Interviewer: The target is a bacterial MIP18 family-like domain-containing protein, possibly one domain of it: MEEKLMRALHEVLDPEYPVNVVDLGLVRGVAYDKGKARVRLTFTSLGCPCTEIIKEDIRNRLLQVEGVQEVEIEEVFEPWSAEDISPKGRLILLQLGVT

The starting design is a 94-residue minibinder: PSSAEVRRRAERARRVLAVLERLARSLSPESRFYRRFEFLQSRLDEGLAAAPPSEESRDRPYAKYEPALAVLAQAIARDSGSPEARRLVRRALQ

Computed backbone of the complex, before any changes:
Amino acid sequence: MEEKLMRALHEVLDPEYPVNVVDLGLVRGVAYDKGKARVRLTFTSLGCPCTEIIKEDIRNRLLQVEGVQEVEIEEVFEPWSAEDISPKGRLILLQLGVT
Amino acid sequence: PSSAEVRRRAERARRVLAVLERLARSLSPESRFYRRFEFLQSRLDEGLAAAPPSEESRDRPYAKYEPALAVLAQAIARDSGSPEARRLVRRALQ
Repeated sequence: MEEKLMRALHEVLDPEYPVNVVDLGLVRGVAYDKGKARVRLTFTSLGCPCTEIIKEDIRNRLLQVEGVQEVEIEEVFEPWSAEDISPKGRLILLQLGVT
Repeated sequence: PSSAEVRRRAERARRVLAVLERLARSLSPESRFYRRFEFLQSRLDEGLAAAPPSEESRDRPYAKYEPALAVLAQAIARDSGSPEARRLVRRALQ
């Protein structure tokens, strides 16, 4: 199940930089228990307006996964840095001219 | 990217933005698509306010956000099921 959740999260794009939230290093963990998906999520800055957009997009996408009836998103206080971006995410950002 | 590429992306971004403005009239202010559109408009406006007044400098914020605007427009068209929305977005993305 967790592999399905991670695969689905690769389809959720950041609203400003159209790179998925996993390759941006924003997803810090996923879990599944009895129809509930739980996502641990960090952010690049406090109070970013994109935070609520991303949480809603994650919820909508994961509710489409077979066997998921409920989604819980936990914001974690784990510092994010540009080094958290995956190699694939870095290539996409370079191609977009955002580096 | 080259100056020519920046100009092409900026022109596409302007076309997509015009389509998004029309499509947004039918969206609830609470819709995730509407909020994403407002967010991108805000970022674009910030970039334009900071840009020097030359045509080339003003193209860069548009080119920067072209990919995000395109993704949003395609998502709205796909979700709406509207043939008109799909046609407008397709033409803007040419």

What is the site like?

Designer: A target loop presents nonpolar P15 and P18 around acidic E16. Target helices add P49, C50, I53, L96 and the acidic pair E56 and D57. All structures and binding effects here are computed, not measured, and may be mistaken.

Interviewer: Binder P1 has no stable contact, while R36, on helix 2, lies against target P15 and salt-bridges D57. Evaluate P1->Q/R36->H: better, worse or equivalent?

Designer: A better predicted binder, so it becomes the template, the best design so far and the basis for further substitutions. H36 touches target P15 and I53 and hydrogen-bonds to D57, though binder R32 loses its salt bridge there. Q1 only grazes target G97. A compact polar ring may suit this mixed patch, but neither substitution is isolated.

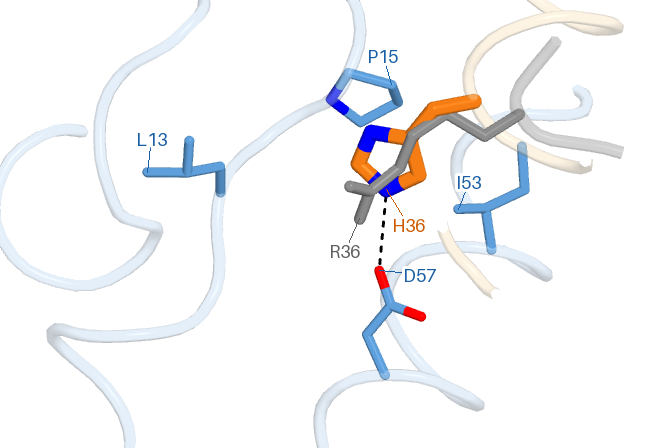
R36->H near target L13, P15, I53 and D57, with the old side chain gray, the new orange and the target blue. Dashes in these pictures mark polar contacts in a single prediction; a bond that most other predictions lack is treated as absent in the text.

Interviewer: On helix 2, binder R35 touches target I53 and salt-bridges E56, while F39 covers P15, E16, C50 and I53. How does R35->Y/F39->Y stack up against the template?

Designer: Far behind in prediction, with no reliable placement on the target. Losing the charge or burying a hydroxyl could be responsible.

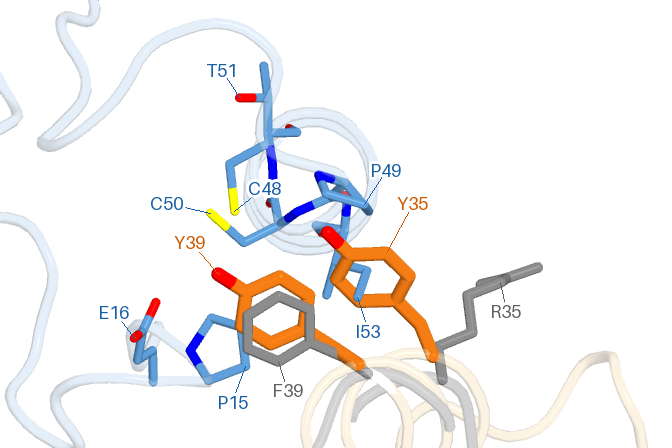
R35->Y/F39->Y overlaid on the template pose, near target P15, C50 and I53.

Interviewer: On that helix, R32 touches target D57 and R43 salt-bridges target E16. Does R32->L/R35->L/F39->I/R43->I bind better?

Designer: No, predicted binding is far worse, and its position is uncertain. Removing three arginines probably sacrifices attraction to the acidic site.

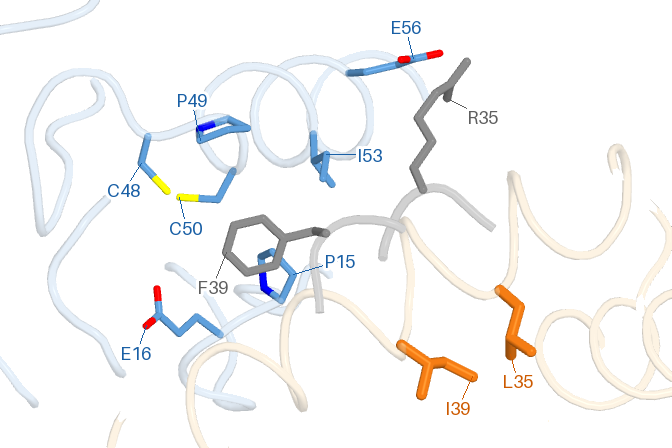
R35->L/F39->I overlaid on the template pose, near target P15, I53 and E56.

Interviewer: Binder R9, on helix 1, hydrogen-bonds to the target backbone at L96 and G97. A68, on helix 3, meets target P18. Tell me whether R9->L/A68->M improves affinity.

Designer: No, predicted affinity drops sharply, with no dependable complex. Leucine's side chain cannot make those hydrogen bonds, and methionine may crowd the loop.

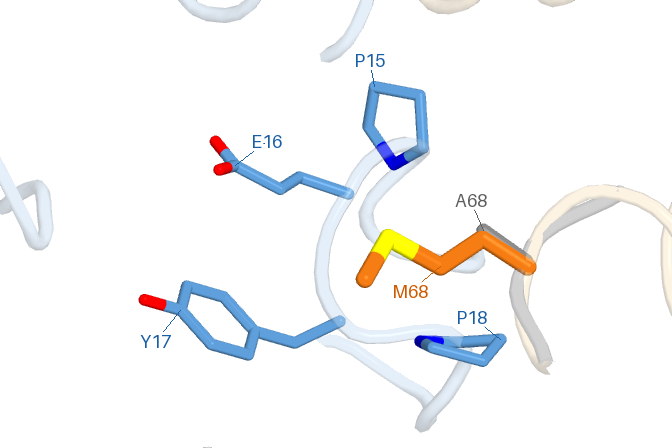
A68->M overlaid on the template pose, near target E16 and P18.

Interviewer: Back at the binder pair touching target I53, is R35->H/F39->H predicted to bind more strongly?

Designer: No, it appears far weaker, and its contacts are unclear. Histidine is mostly neutral yet polar, so it may replace neither arginine's charge nor phenylalanine's oily face.

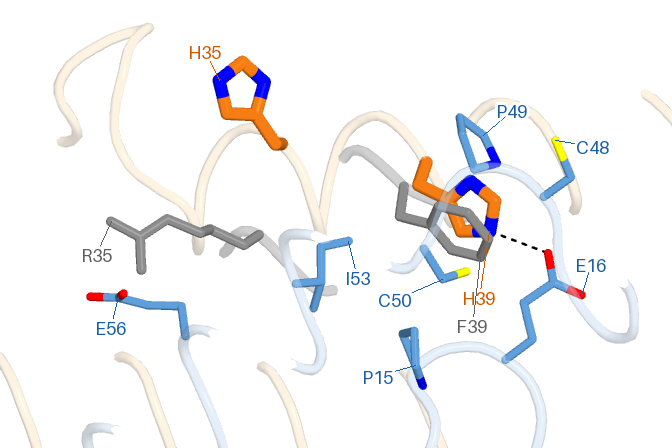
R35->H/F39->H near target P15, C50, I53 and E56.

Interviewer: Binder L40, on helix 2, brushes target P15, and R43 pairs with target E16. Evaluate L40->M/R43->N.

Designer: A much worse predicted binder, without a settled pose. Short, neutral asparagine cannot keep the salt bridge, though methionine may also contribute.

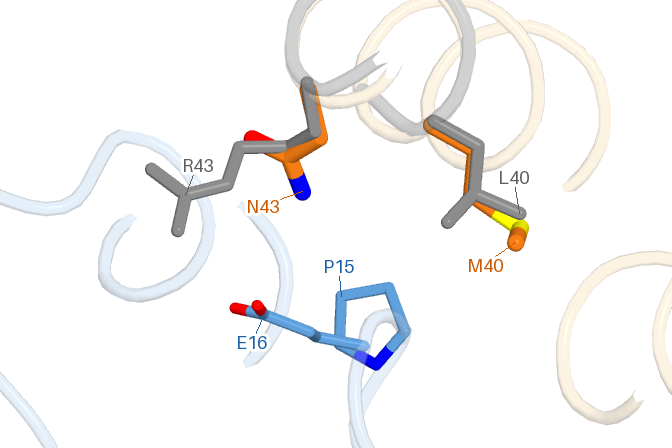
L40->M/R43->N overlaid on the template pose, near target P15 and E16.

Interviewer: How does R32->K/L40->E, changing residues that touch target D57 and graze P15, compare with the template?

Designer: It is predicted far behind, with no trustworthy arrangement. Lysine keeps the charge, so I suspect the glutamate facing an acidic target, but cannot separate them.

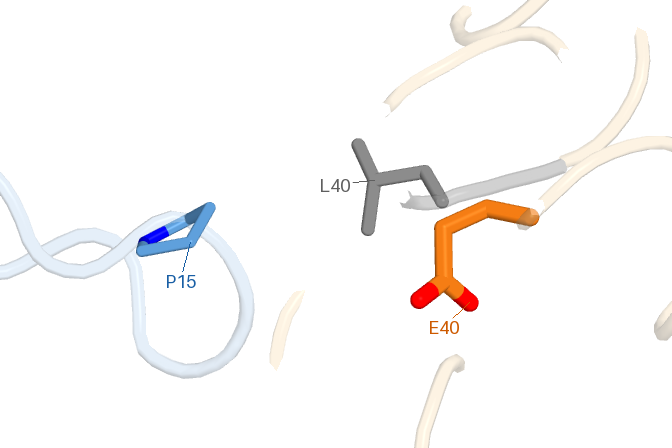
L40->E overlaid on the template pose, near target P15.

Interviewer: Binder Q1 skims target G97, and A68 rests on target P18. Does Q1->F/A68->E help?

Designer: No, modelled binding falls steeply, leaving the placement doubtful. Like methionine earlier, glutamate might be too large at position 68, though both come with another substitution.

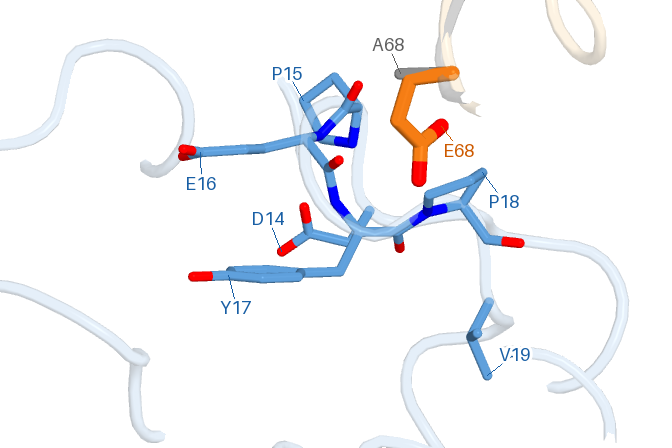
A68->E overlaid on the template pose, near target D14, E16 and P18.

Interviewer: Binder H36 and F39 both contact target P15 and I53. Tell me whether H36->K/F39->K improves affinity.

Designer: No, expected affinity drops greatly, and no clear pose emerges. Extra positive charge apparently cannot replace rings against this nonpolar patch.

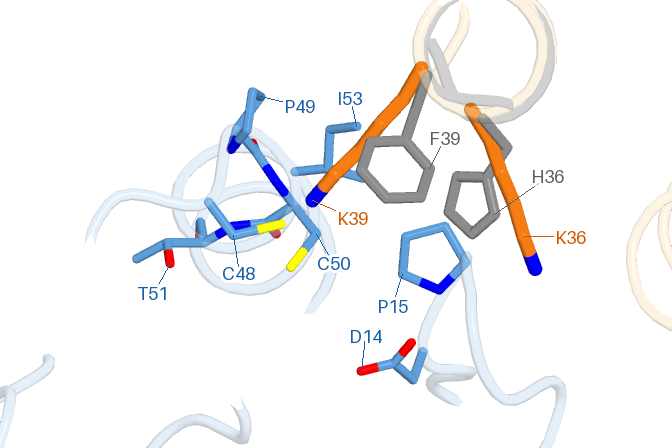
H36->K/F39->K overlaid on the template pose, near target P15, C50 and I53.

Interviewer: Binder R35 touches target I53 and pairs with E56, while Q74, on helix 3, has no lasting contact. Is R35->K/Q74->R predicted to bind more strongly?

Designer: Yes, it appears stronger and becomes the template. K35 keeps target I53 without the salt bridge, and R74 makes no stable contact. Binder R32 now touches target E56 and salt-bridges D57, H36 moves its hydrogen bond to the target P15 backbone, and F39 leaves target I53. Added positive charge may help, but the contacts don't clearly explain the gain.

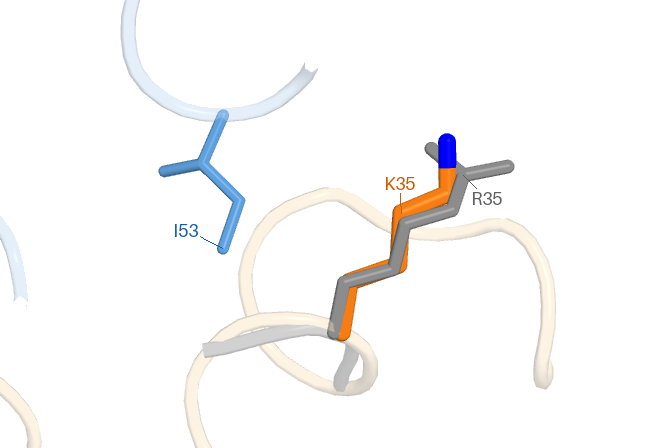
R35->K near target I53, with the old binder overlaid on the new pose.

Interviewer: Binder K35 meets target I53, and F39 now covers target P15, E16, P49 and C50. Evaluate K35->D/F39->M.

Designer: A far worse binder in prediction, with uncertain geometry. Aspartate may repel target E56, and methionine lacks the flat ring.

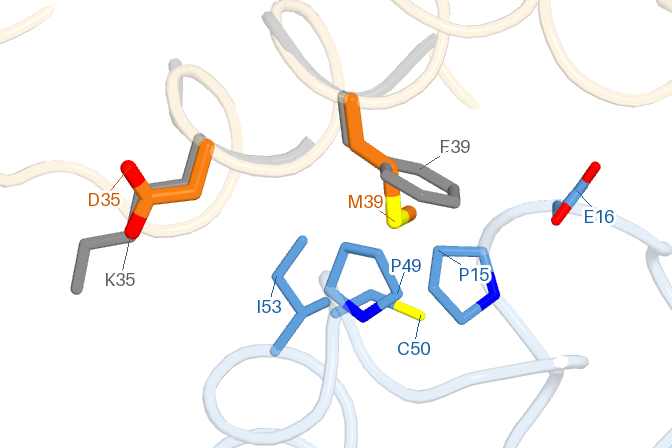
K35->D/F39->M overlaid on the template pose, near target P15, C50 and I53.

Interviewer: On helix 3, binder K64 grazes target Y17 and V98, and P67 sits against P18 and L96. With changes beside target G97 and I53 too, how does Q1->S/K35->L/K64->E/P67->F stack up?

Designer: Far behind the template in computed binding, with no credible pose. Reduced positive charge or bulk replacing proline could explain it.

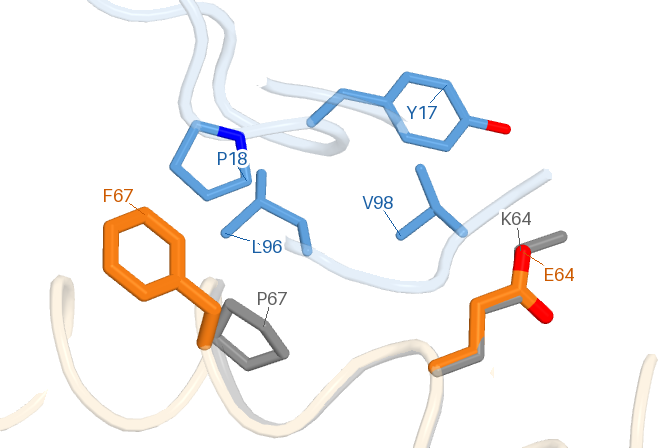
K64->E/P67->F overlaid on the template pose, near target Y17, P18, L96 and V98.

Interviewer: Binder R32 and R43 salt-bridge target D57 and E16, respectively. Does R32->V/R43->N bind better?

Designer: No, it is predicted to bind far worse and cannot be placed reliably, probably because salt bridges go at both ends of the contact patch.

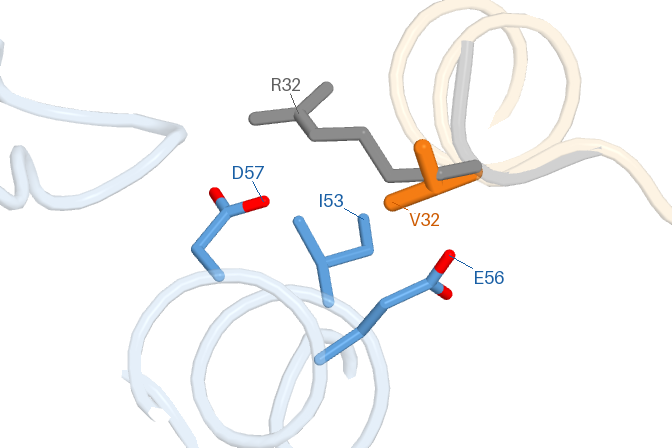
R32->V overlaid on the template pose, near target I53, E56 and D57.

Interviewer: Binder V71, on helix 3, touches target P18. Tell me whether R32->I/V71->A, which also removes target D57's partner, improves affinity.

Designer: No, predicted affinity falls heavily, with the pose unresolved. Keeping binder R43 is not enough; the lost salt bridge, reduced packing or both may matter.

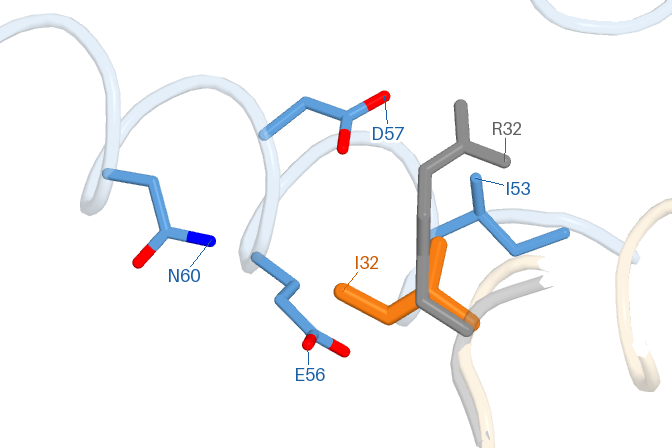
R32->I overlaid on the template pose, near target E56, D57 and N60.

Interviewer: Binder K35 touches target I53. On helix 3, Y65 touches and hydrogen-bonds to target E16, while binder P61 and E66 lack stable contacts. Is K35->R/P61->V/Y65->K/E66->Q predicted to bind more strongly?

Designer: Yes, it appears stronger and becomes the template. The restored R35 salt-bridges target E56, and K65 salt-bridges target E16, which binder A68 now touches too. V61 and Q66 make no lasting contact. Better charge matching is plausible, though no single substitution can take the credit.

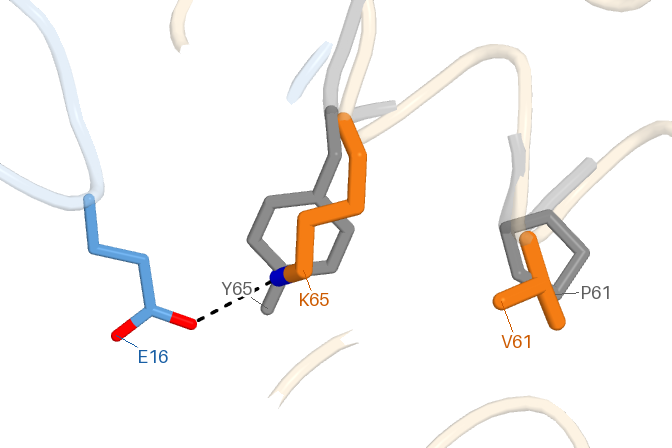
P61->V/Y65->K, shown with target E16.

Interviewer: Binder H36 rests on target P15 and hydrogen-bonds to its backbone, while L40 brushes target P15 and E16. Evaluate H36->W/L40->I.

Designer: A far worse predicted binder, with no convincing placement. Tryptophan may be too bulky, and branched isoleucine may disturb the helix.

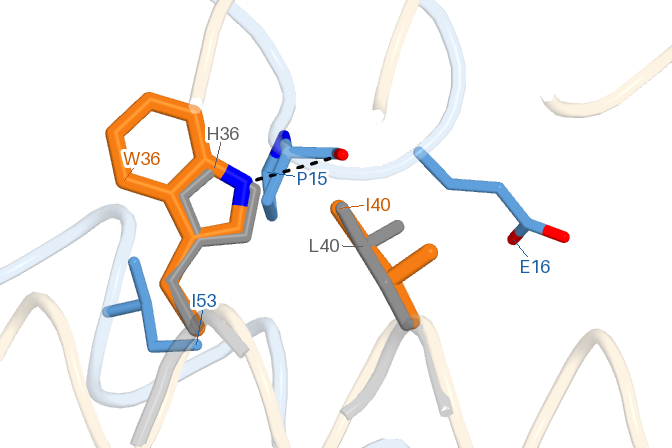
H36->W/L40->I near target P15, E16 and I53.

Interviewer: Which design is best overall?

Designer: The latest template, carrying P1->Q/R36->H/P61->V/Y65->K/E66->Q/Q74->R, has a confident modelled interface and is predicted to bind far better than the start: QSSAEVRRRAERARRVLAVLERLARSLSPESRFYRHFEFLQSRLDEGLAAAPPSEESRDRVYAKKQPALAVLARAIARDSGSPEARRLVRRALQ

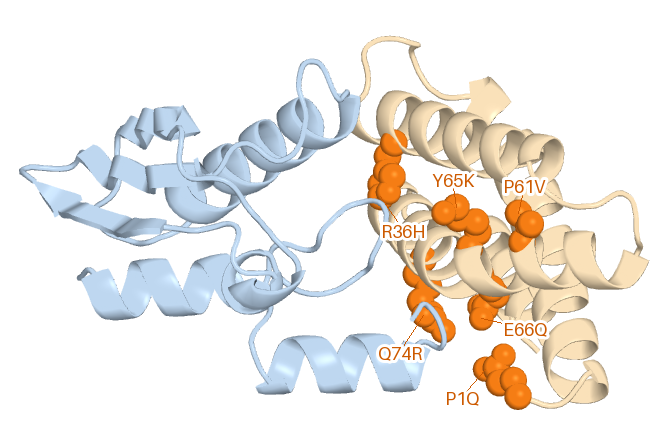
The final complex, with the target pale blue, the binder pale orange and side chains changed from the start as orange spheres.

Interviewer: What does this target want from a binder?

Designer: The predictions favor positive side chains around a ring-bearing center. Binder R32 and R35 pair with target D57 and E56, while binder R43 and K65 share target E16. Between them, binder F39 covers target P15, P49 and C50, and H36 offers a small hydrogen-bonding ring. Compact, nonpolar binder P67, A68 and V71 line the target loop, and R9 donates a hydrogen bond to the target L96 backbone.

They disfavor designs that strip those charges, add acids facing the site, replace binder F39, or put bulky groups at binder positions 36, 67 or 68. Because substitutions always come in combination, each positional preference remains an inference.